The starting design is an 86-residue helical minibinder set against a Rap1a/Tai family immunity protein from Alphaproteobacteria, or possibly one domain of it.

Target: MKKLALMLALAGGPAAAQMITANELYDICAQTTDVEVAECYAYATGAHEAFSDAGRLGGLDKYCPPREASNAEIPRLFGQYLRQNQNTADWGASTVIYLALLDAYPCQ

Starting design: NDESDEDKKEKIEIIKEILKAIMEKQGQKKYKPIDYVIDVLDELKEAIEKGESEEEKRKIKNRILFLLNGMPSSEARDAYDIIKSM

A model of the two together, with the target as the first chain:
């Protein structure tokens, strides 16, 4: 799977990049280099912004971060969810982020 | 589309059985994400039974398609195609 995904990323356009798995993102988020830390944060924040917009427009279920929540927490919430739900390791990374945010930020 | 409500509900039940089979192979307590997909499928079934608007059913359908598209298995791809055709 990793070899096939890498080959698709090297050969393809945006659709190949959308197939990054939750485990691949987890590995990126576990690194301490400036580039990978920025990639992790940008991916998680970008996914969150898209899902928040979709929820506002009725295309996805909403989640409700409390006022004090920070987007910097999203990689941690993602990692927690993946560790608790290891069967999602080969799911799309953005889908697992969405499920993690739904789980962490229920609307009351 | 010309598909009857009963045919749509039958397709939903088939997809739920596929998802349950995937869960059984990996233990039920570790399958919270699949339980959520099943819950959204049940929301669609209920919307059909209650005669909700096409817009409301389309929104639920789109959530299911989003979730199935994020799953890696060929069974999830088959389920995606079934839901999309509805």
């Amino acid at each position: 799977m990793k070899k096939l995904a890498l080959m698709l990323a090297l050969a393809g356009g945006p659709a190949a990049a959308q197939m990054i798995t939750a485990n691949e993102l987890y590995d990126i988020c576990a690194q301490t280099t400036d580039v990978e830390v920025a990639e992790c944060y940008a991916y998680a924040t970008g996914a969150h912004e898209a899902f928040s917009d979709a929820g506002r427009l009725g295309g996805l279920d909403k989640y409700c971060p409390p006022r004090e929540a920070s987007n910097a927490e999203i990689p941690r919430l993602f990692g927690q969810y993946l560790r608790q739900n290891q069967n999602t390791a080969d799911w799309g990374a953005s889908t697992v982020i969405y499920l993690a945010l739904l789980d962490a930020y229920p609307c009351q | 589309n010309d598909e009857s409500d009963e045919d749509k509900k039958e397709k939903i039940e088939i997809i739920k059985e596929i998802l349950k089979a995937i869960m059984e192979k990996q233990g039920q307590k570790k399958y919270k994400p699949i339980d959520y997909v099943i819950d959204v499928l049940d929301e669609l079934k209920e919307a059909i039974e209650k005669g909700e608007s096409e817009e409301e059913k389309r929104k639920i359908k789109n959530r299911i398609l989003f979730l199935l598209n994020g799953m890696p298995s060929s069974e999830a791809r088959d389920a995606y195609d079934i839901i999309k055709s509805m």

The binder presents mainly its second and third helices. They cover a nonpolar patch that includes the target's F51, W91, Y98 and L99, bordered by its acidic D61 and D103. All structures here are computed, and every verdict on binding is a prediction drawn from the modeled interface, with nothing measured.

The first design makes K32→R + P33→V + L67→A + P72→I. The binder's K32 forms a salt bridge with target D103, and P33 nestles among target Y81, N85, T88 and W91. Its L67 grazes target T95 and L99, while P72 rests on target D90 and W91. The set is predicted to be very harmful. No reliable binding arrangement emerges, and no single change can be blamed.

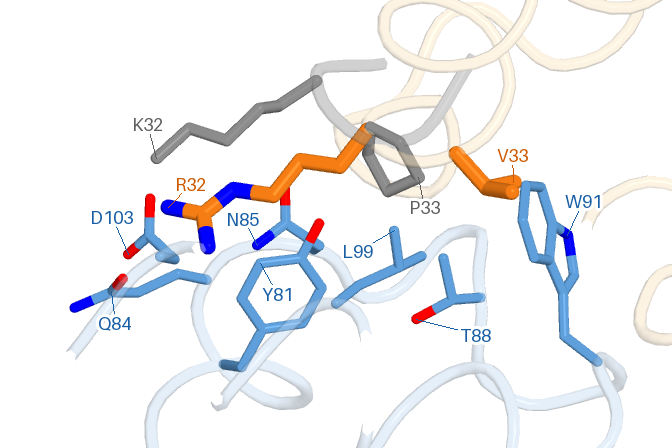
P33→V and K32→R overlaid on the earlier pose near target Y81, W91 and D103, with old side chains gray, new ones orange and target residues blue. Here and below, any dashes link polar atoms that lie close in one sampled model; some don't hold up in repeat predictions, and the text doesn't count them.

R63→Y replaces a third-helix arginine that lies along target G59, L60 and D61 and pairs with the charge of D61. This is predicted to be severely harmful. The model cannot place the binder with confidence, perhaps because a broad, rigid ring fits poorly against this target loop.

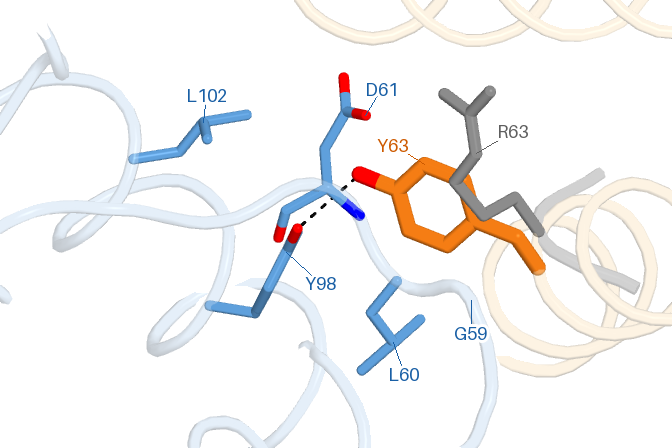
R63→Y beside target G59, L60 and D61.

P33→H alters the second-helix proline cradled by target Y81, N85, T88 and W91. The prediction is that it is harmful. Histidine keeps T88 and W91 and hydrogen-bonds to target N87, but loses Y81 and N85, although binder K32 now reaches Y81. The niche probably suits a compact, nonpolar ring.

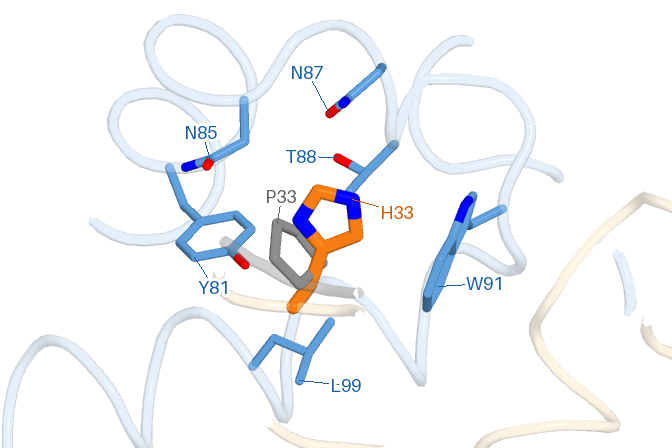
P33→H among target Y81, N85, N87, T88 and W91.

F66→L exchanges the third-helix ring that presses against target F51, L60 and Y98. It is predicted to be harmful. Leucine meets the same partners and binder L67 settles against target L99, but binder Y36 loses its hydrogen bond to target D61. An aliphatic side chain may fill this aromatic-lined site less completely.

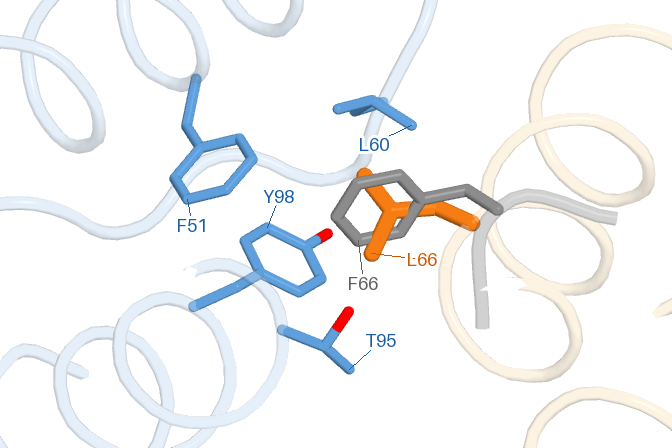
F66→L with target F51, L60, T95 and Y98.

Next comes Y31→I + Y36→N + L67→Q + P72→A. The binder's Y31 leans on target N87, and Y36 bonds to target D61 while covering L99 and L102. Binder L67 and P72 lie by target T95 and W91, respectively. Together the changes are predicted to be highly harmful, and the complex is left uncertain. Lost nonpolar surface is a plausible cause.

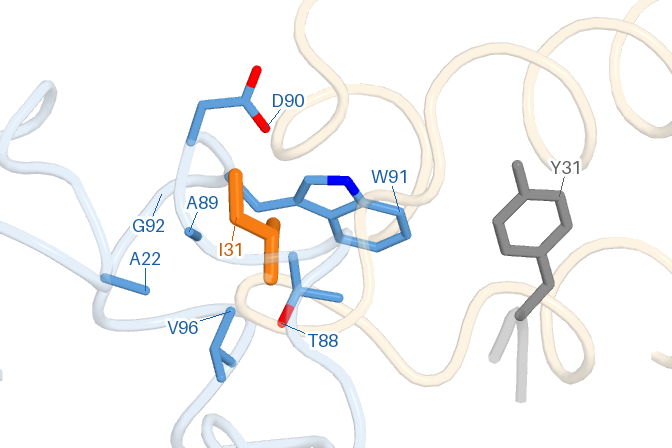
Y31→I overlaid on the earlier pose, with target T88, D90 and W91.

Y31→L + K32→S + Y36→H + F66→D changes the binder residues facing target N87, D103, D61 and F51, in that order. A strongly harmful effect is predicted, with no dependable fit. Burying aspartate in a nonpolar site is likely costly, though it is not tested alone.

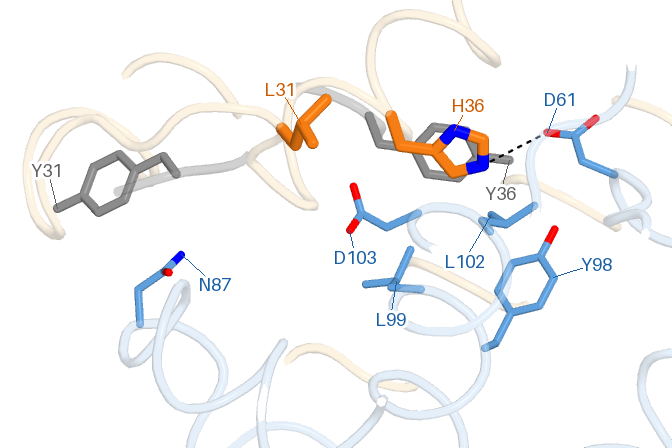
Y36→H and Y31→L near target D61, N87, L99 and L102.

Y36→L + K59→A + F66→A + P72→V replaces the rings over target L99 and F51, a lysine skimming target G58 and G59, and the proline on target W91. This design is predicted to be very harmful to binding. Its placement is unresolved, possibly because removing both aromatic rings hollows out the interface.

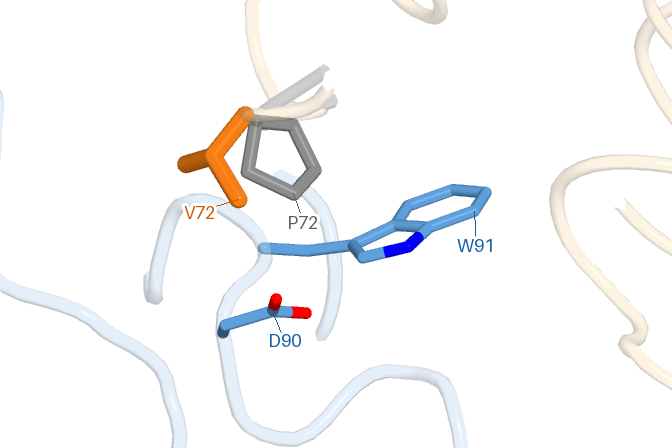
P72→V overlaid on the earlier pose beside target D90 and W91.

K32→L changes only the lysine paired with target D103. By prediction, it is severely harmful. Leucine merely brushes target N85 and offers nothing to the carboxylate, which suggests that the salt bridge matters.

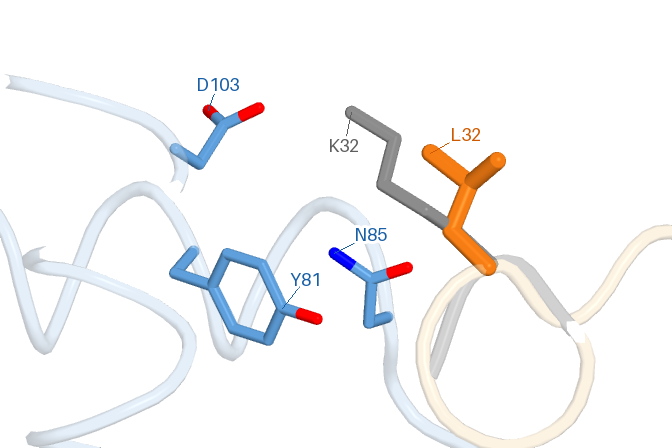
K32→L with target Y81, N85 and D103.

Y31→D swaps the binder's loop tyrosine, which rests against target N87. The change is predicted to be helpful. Aspartate hydrogen-bonds to N87, and a short polar group probably suits that amide better than a bulky ring does. This becomes the best design so far, and D31 is carried forward.

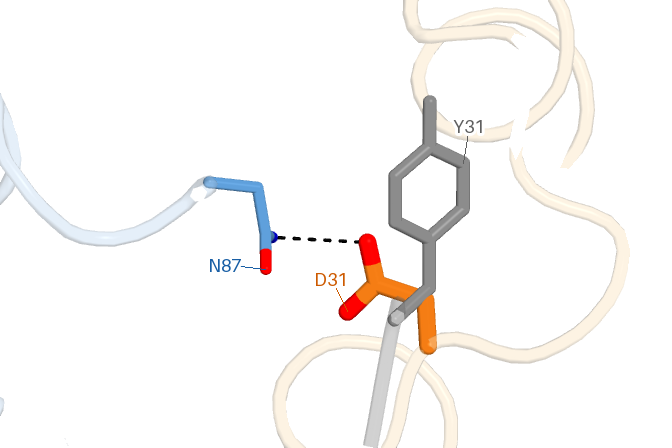
Y31→D next to target N87.

On that background, K32→N again replaces the partner of target D103. It is predicted to be harmful. Asparagine only grazes target N87, binder D31 loses its bond there, and binder P33 slips from target Y81 and N85. As with leucine, the missing charge and reach seem responsible.

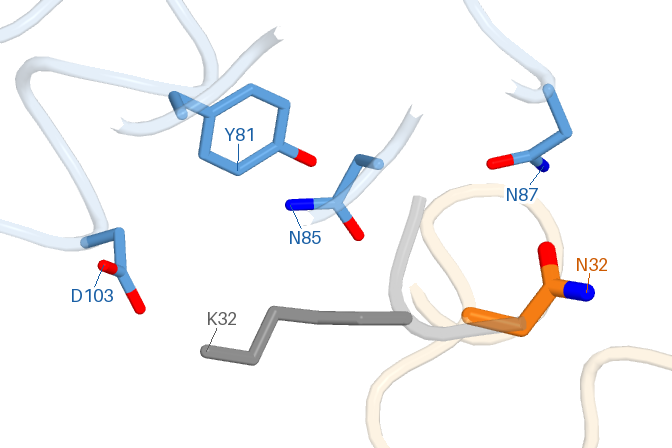
K32→N with target Y81, N85, N87 and D103.

P72→H changes the binder's loop proline on target D90 and W91. This is predicted to be harmless, with essentially no gain either. Histidine keeps both contacts and bonds to the D90 backbone, but an exposed hydrogen bond may be worth little more than one to water. The best design so far keeps proline.

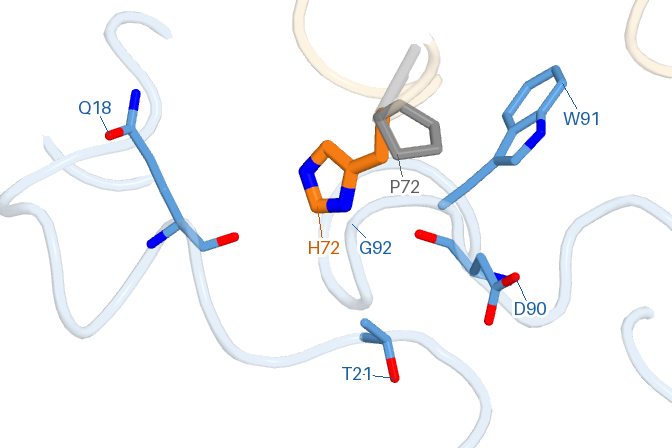
P72→H beside target D90 and W91.

In I34→V + R63→Y + L67→A + P72→A, binder I34 and P72 both touch target W91, R63 meets target L60 and D61, and L67 now lies against target Y98. The combination is predicted to be highly harmful, yielding no convincing complex. Tyrosine at 63 had a similar effect alone, so the other changes cannot be judged.

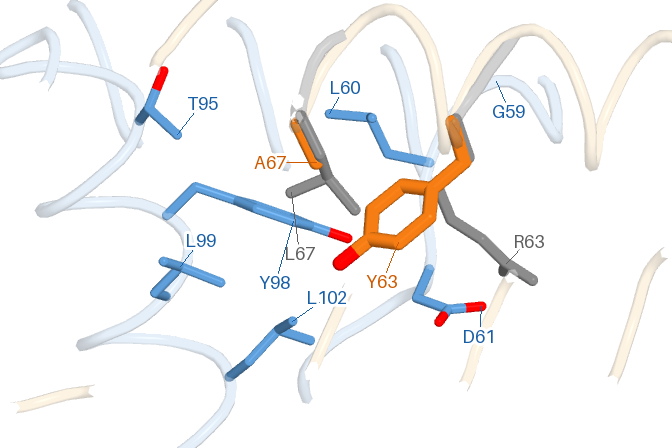
R63→Y and L67→A overlaid on the earlier pose near target L60, D61 and Y98.

G70→V adds a side chain where the binder's third helix makes a backbone-to-backbone hydrogen bond with target G92. The predicted effect is very harmful. The chains no longer find a well-defined fit, probably because backbones this close leave no room for a branched side chain.

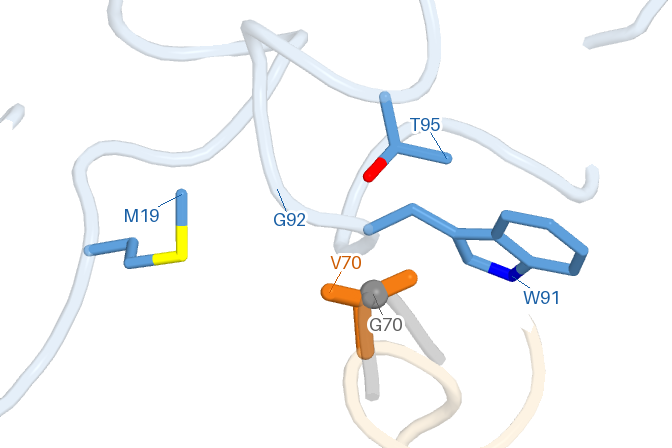
G70→V near target W91, G92 and T95.

M71→F replaces the binder's loop methionine lying against target W91. It is predicted to be strongly harmful, and the binding arrangement becomes doubtful. Although two aromatic rings can stack, this spot may need a flexible chain that molds itself to the tryptophan.

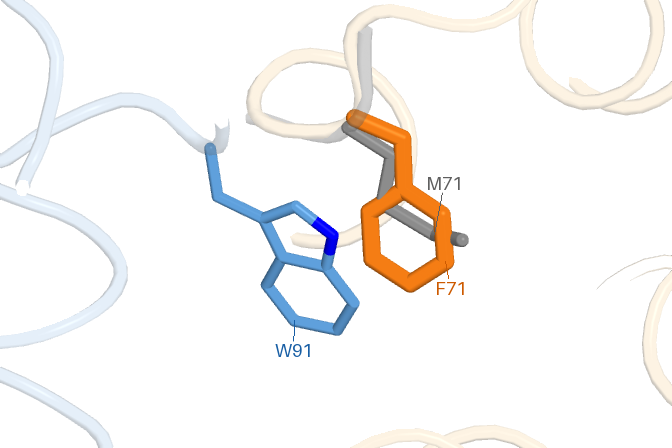
M71→F against target W91.

R63→N shortens the arginine that touches target L60 and forms a salt bridge with target D61. Here the change is predicted to be helpful. Asparagine retains L60, hydrogen-bonds to target Y98 and makes a backbone-to-backbone bond with target G59, while binder F66 gains target T95. A small polar residue apparently lets the helix sit closer, which would also explain the result with tyrosine. N63 joins D31 in the best design so far.

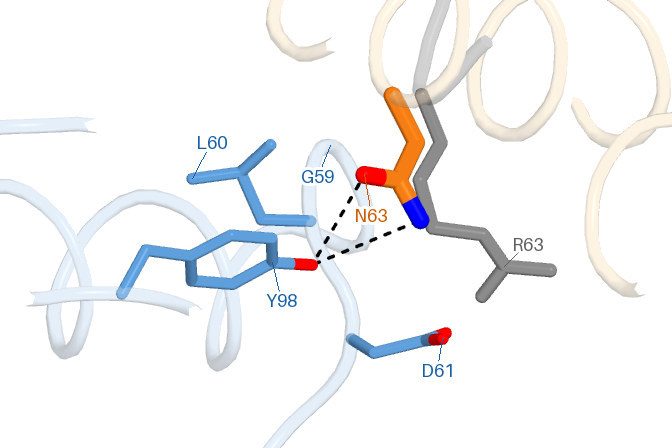
R63→N with target G59, L60, D61 and Y98.

The next design makes I22→V + D39→N + E43→R + N62→S. The binder's I22 and D39 have no lasting target contact, E43 sits near the like charge of target D61, and N62 skims target G59. The set is predicted to be helpful. R43 forms a salt bridge with D61, and binder Y36 now lies against target Y98. V22 and N39 remain out of contact, and S62 still just grazes G59. Turning repulsion into attraction is the likeliest reason, though no design isolates it. All four changes are kept.

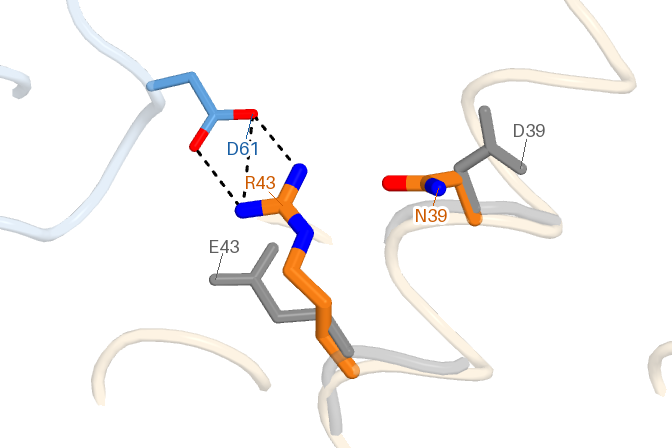
E43→R and D39→N near target D61.

F66→I replaces the ring that now contacts target F51, L60, T95 and Y98. The result is predicted to be harmful. Of these partners isoleucine keeps only L60, and binder Y36 loses its packing against Y98. New bonds from binder S62 and N63 to the backbones of target G59 and D61 do not compensate. Like leucine, isoleucine seems too small for the site.

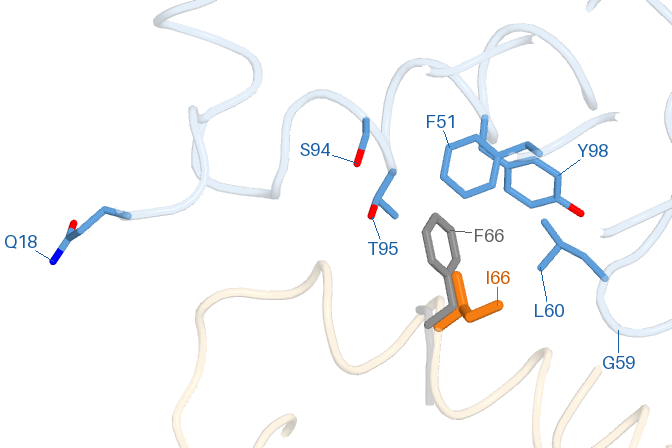
F66→I with target F51, L60, T95 and Y98.

Q28→R + K32→I + I34→L + Y36→F alters a binder loop glutamine with no stable contact, the partner of target D103, and the isoleucine on target W91. It also changes the tyrosine that bonds to target D61 and Y98 and covers Y98, L99 and L102. This is predicted to be very harmful, and no trustworthy complex results. Losing the lysine fits earlier outcomes, and losing the hydroxyl may add to the cost.

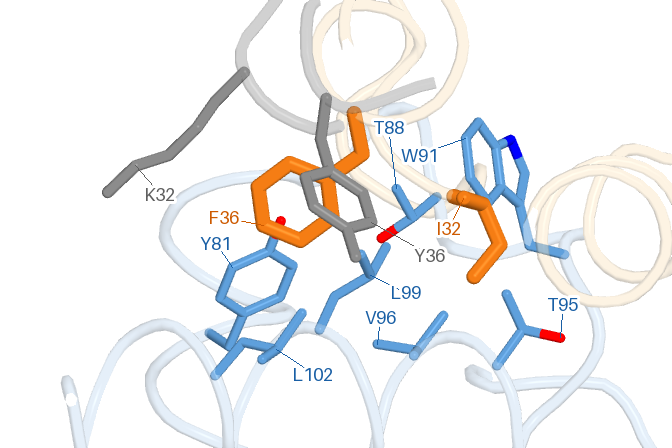
Y36→F and K32→I overlaid on the earlier pose near target Y81, W91, L99 and L102.

The best design overall carries I22→V + Y31→D + D39→N + E43→R + N62→S + R63→N. Its interface is modeled with confidence, and it is predicted to bind far better than the starting design.

Final design: NDESDEDKKEKIEIIKEILKAVMEKQGQKKDKPIDYVINVLDRLKEAIEKGESEEEKRKIKSNILFLLNGMPSSEARDAYDIIKSM

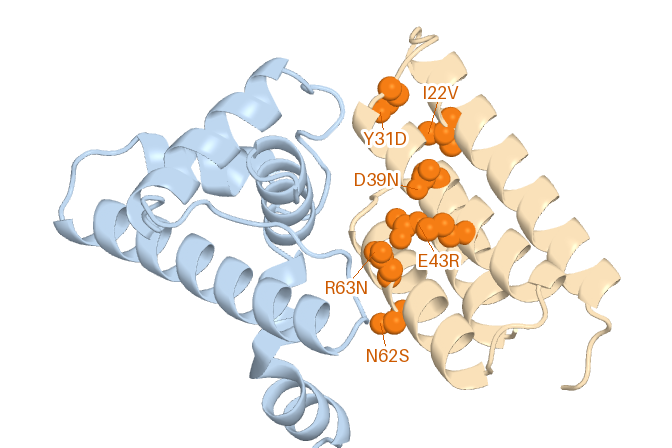
The final complex, with the target pale blue, the binder pale orange and side chains that differ from the start as orange spheres.

The predictions favor a closely fitted nonpolar center. Binder position 66 prefers phenylalanine against target F51, L60, T95 and Y98. Around target W91, the binder does best with compact proline at 33, flexible methionine at 71 and glycine at 70, where its backbone meets target G92. Binder Y36 and I34 also contribute contacts, although they are changed only in groups, and position 72 accepts histidine as well as proline.

At the rim, the predictions favor complementary polar groups on the binder: lysine at 32 for target D103, aspartate at 31 for target N87, a small asparagine at 63 by the target's G59 loop, and probably arginine at 43 for target D61. They argue against neutralizing position 32, trading the ring at 66 for an aliphatic side chain, or adding bulk at 33, 70 or 71, as well as against tyrosine at 63.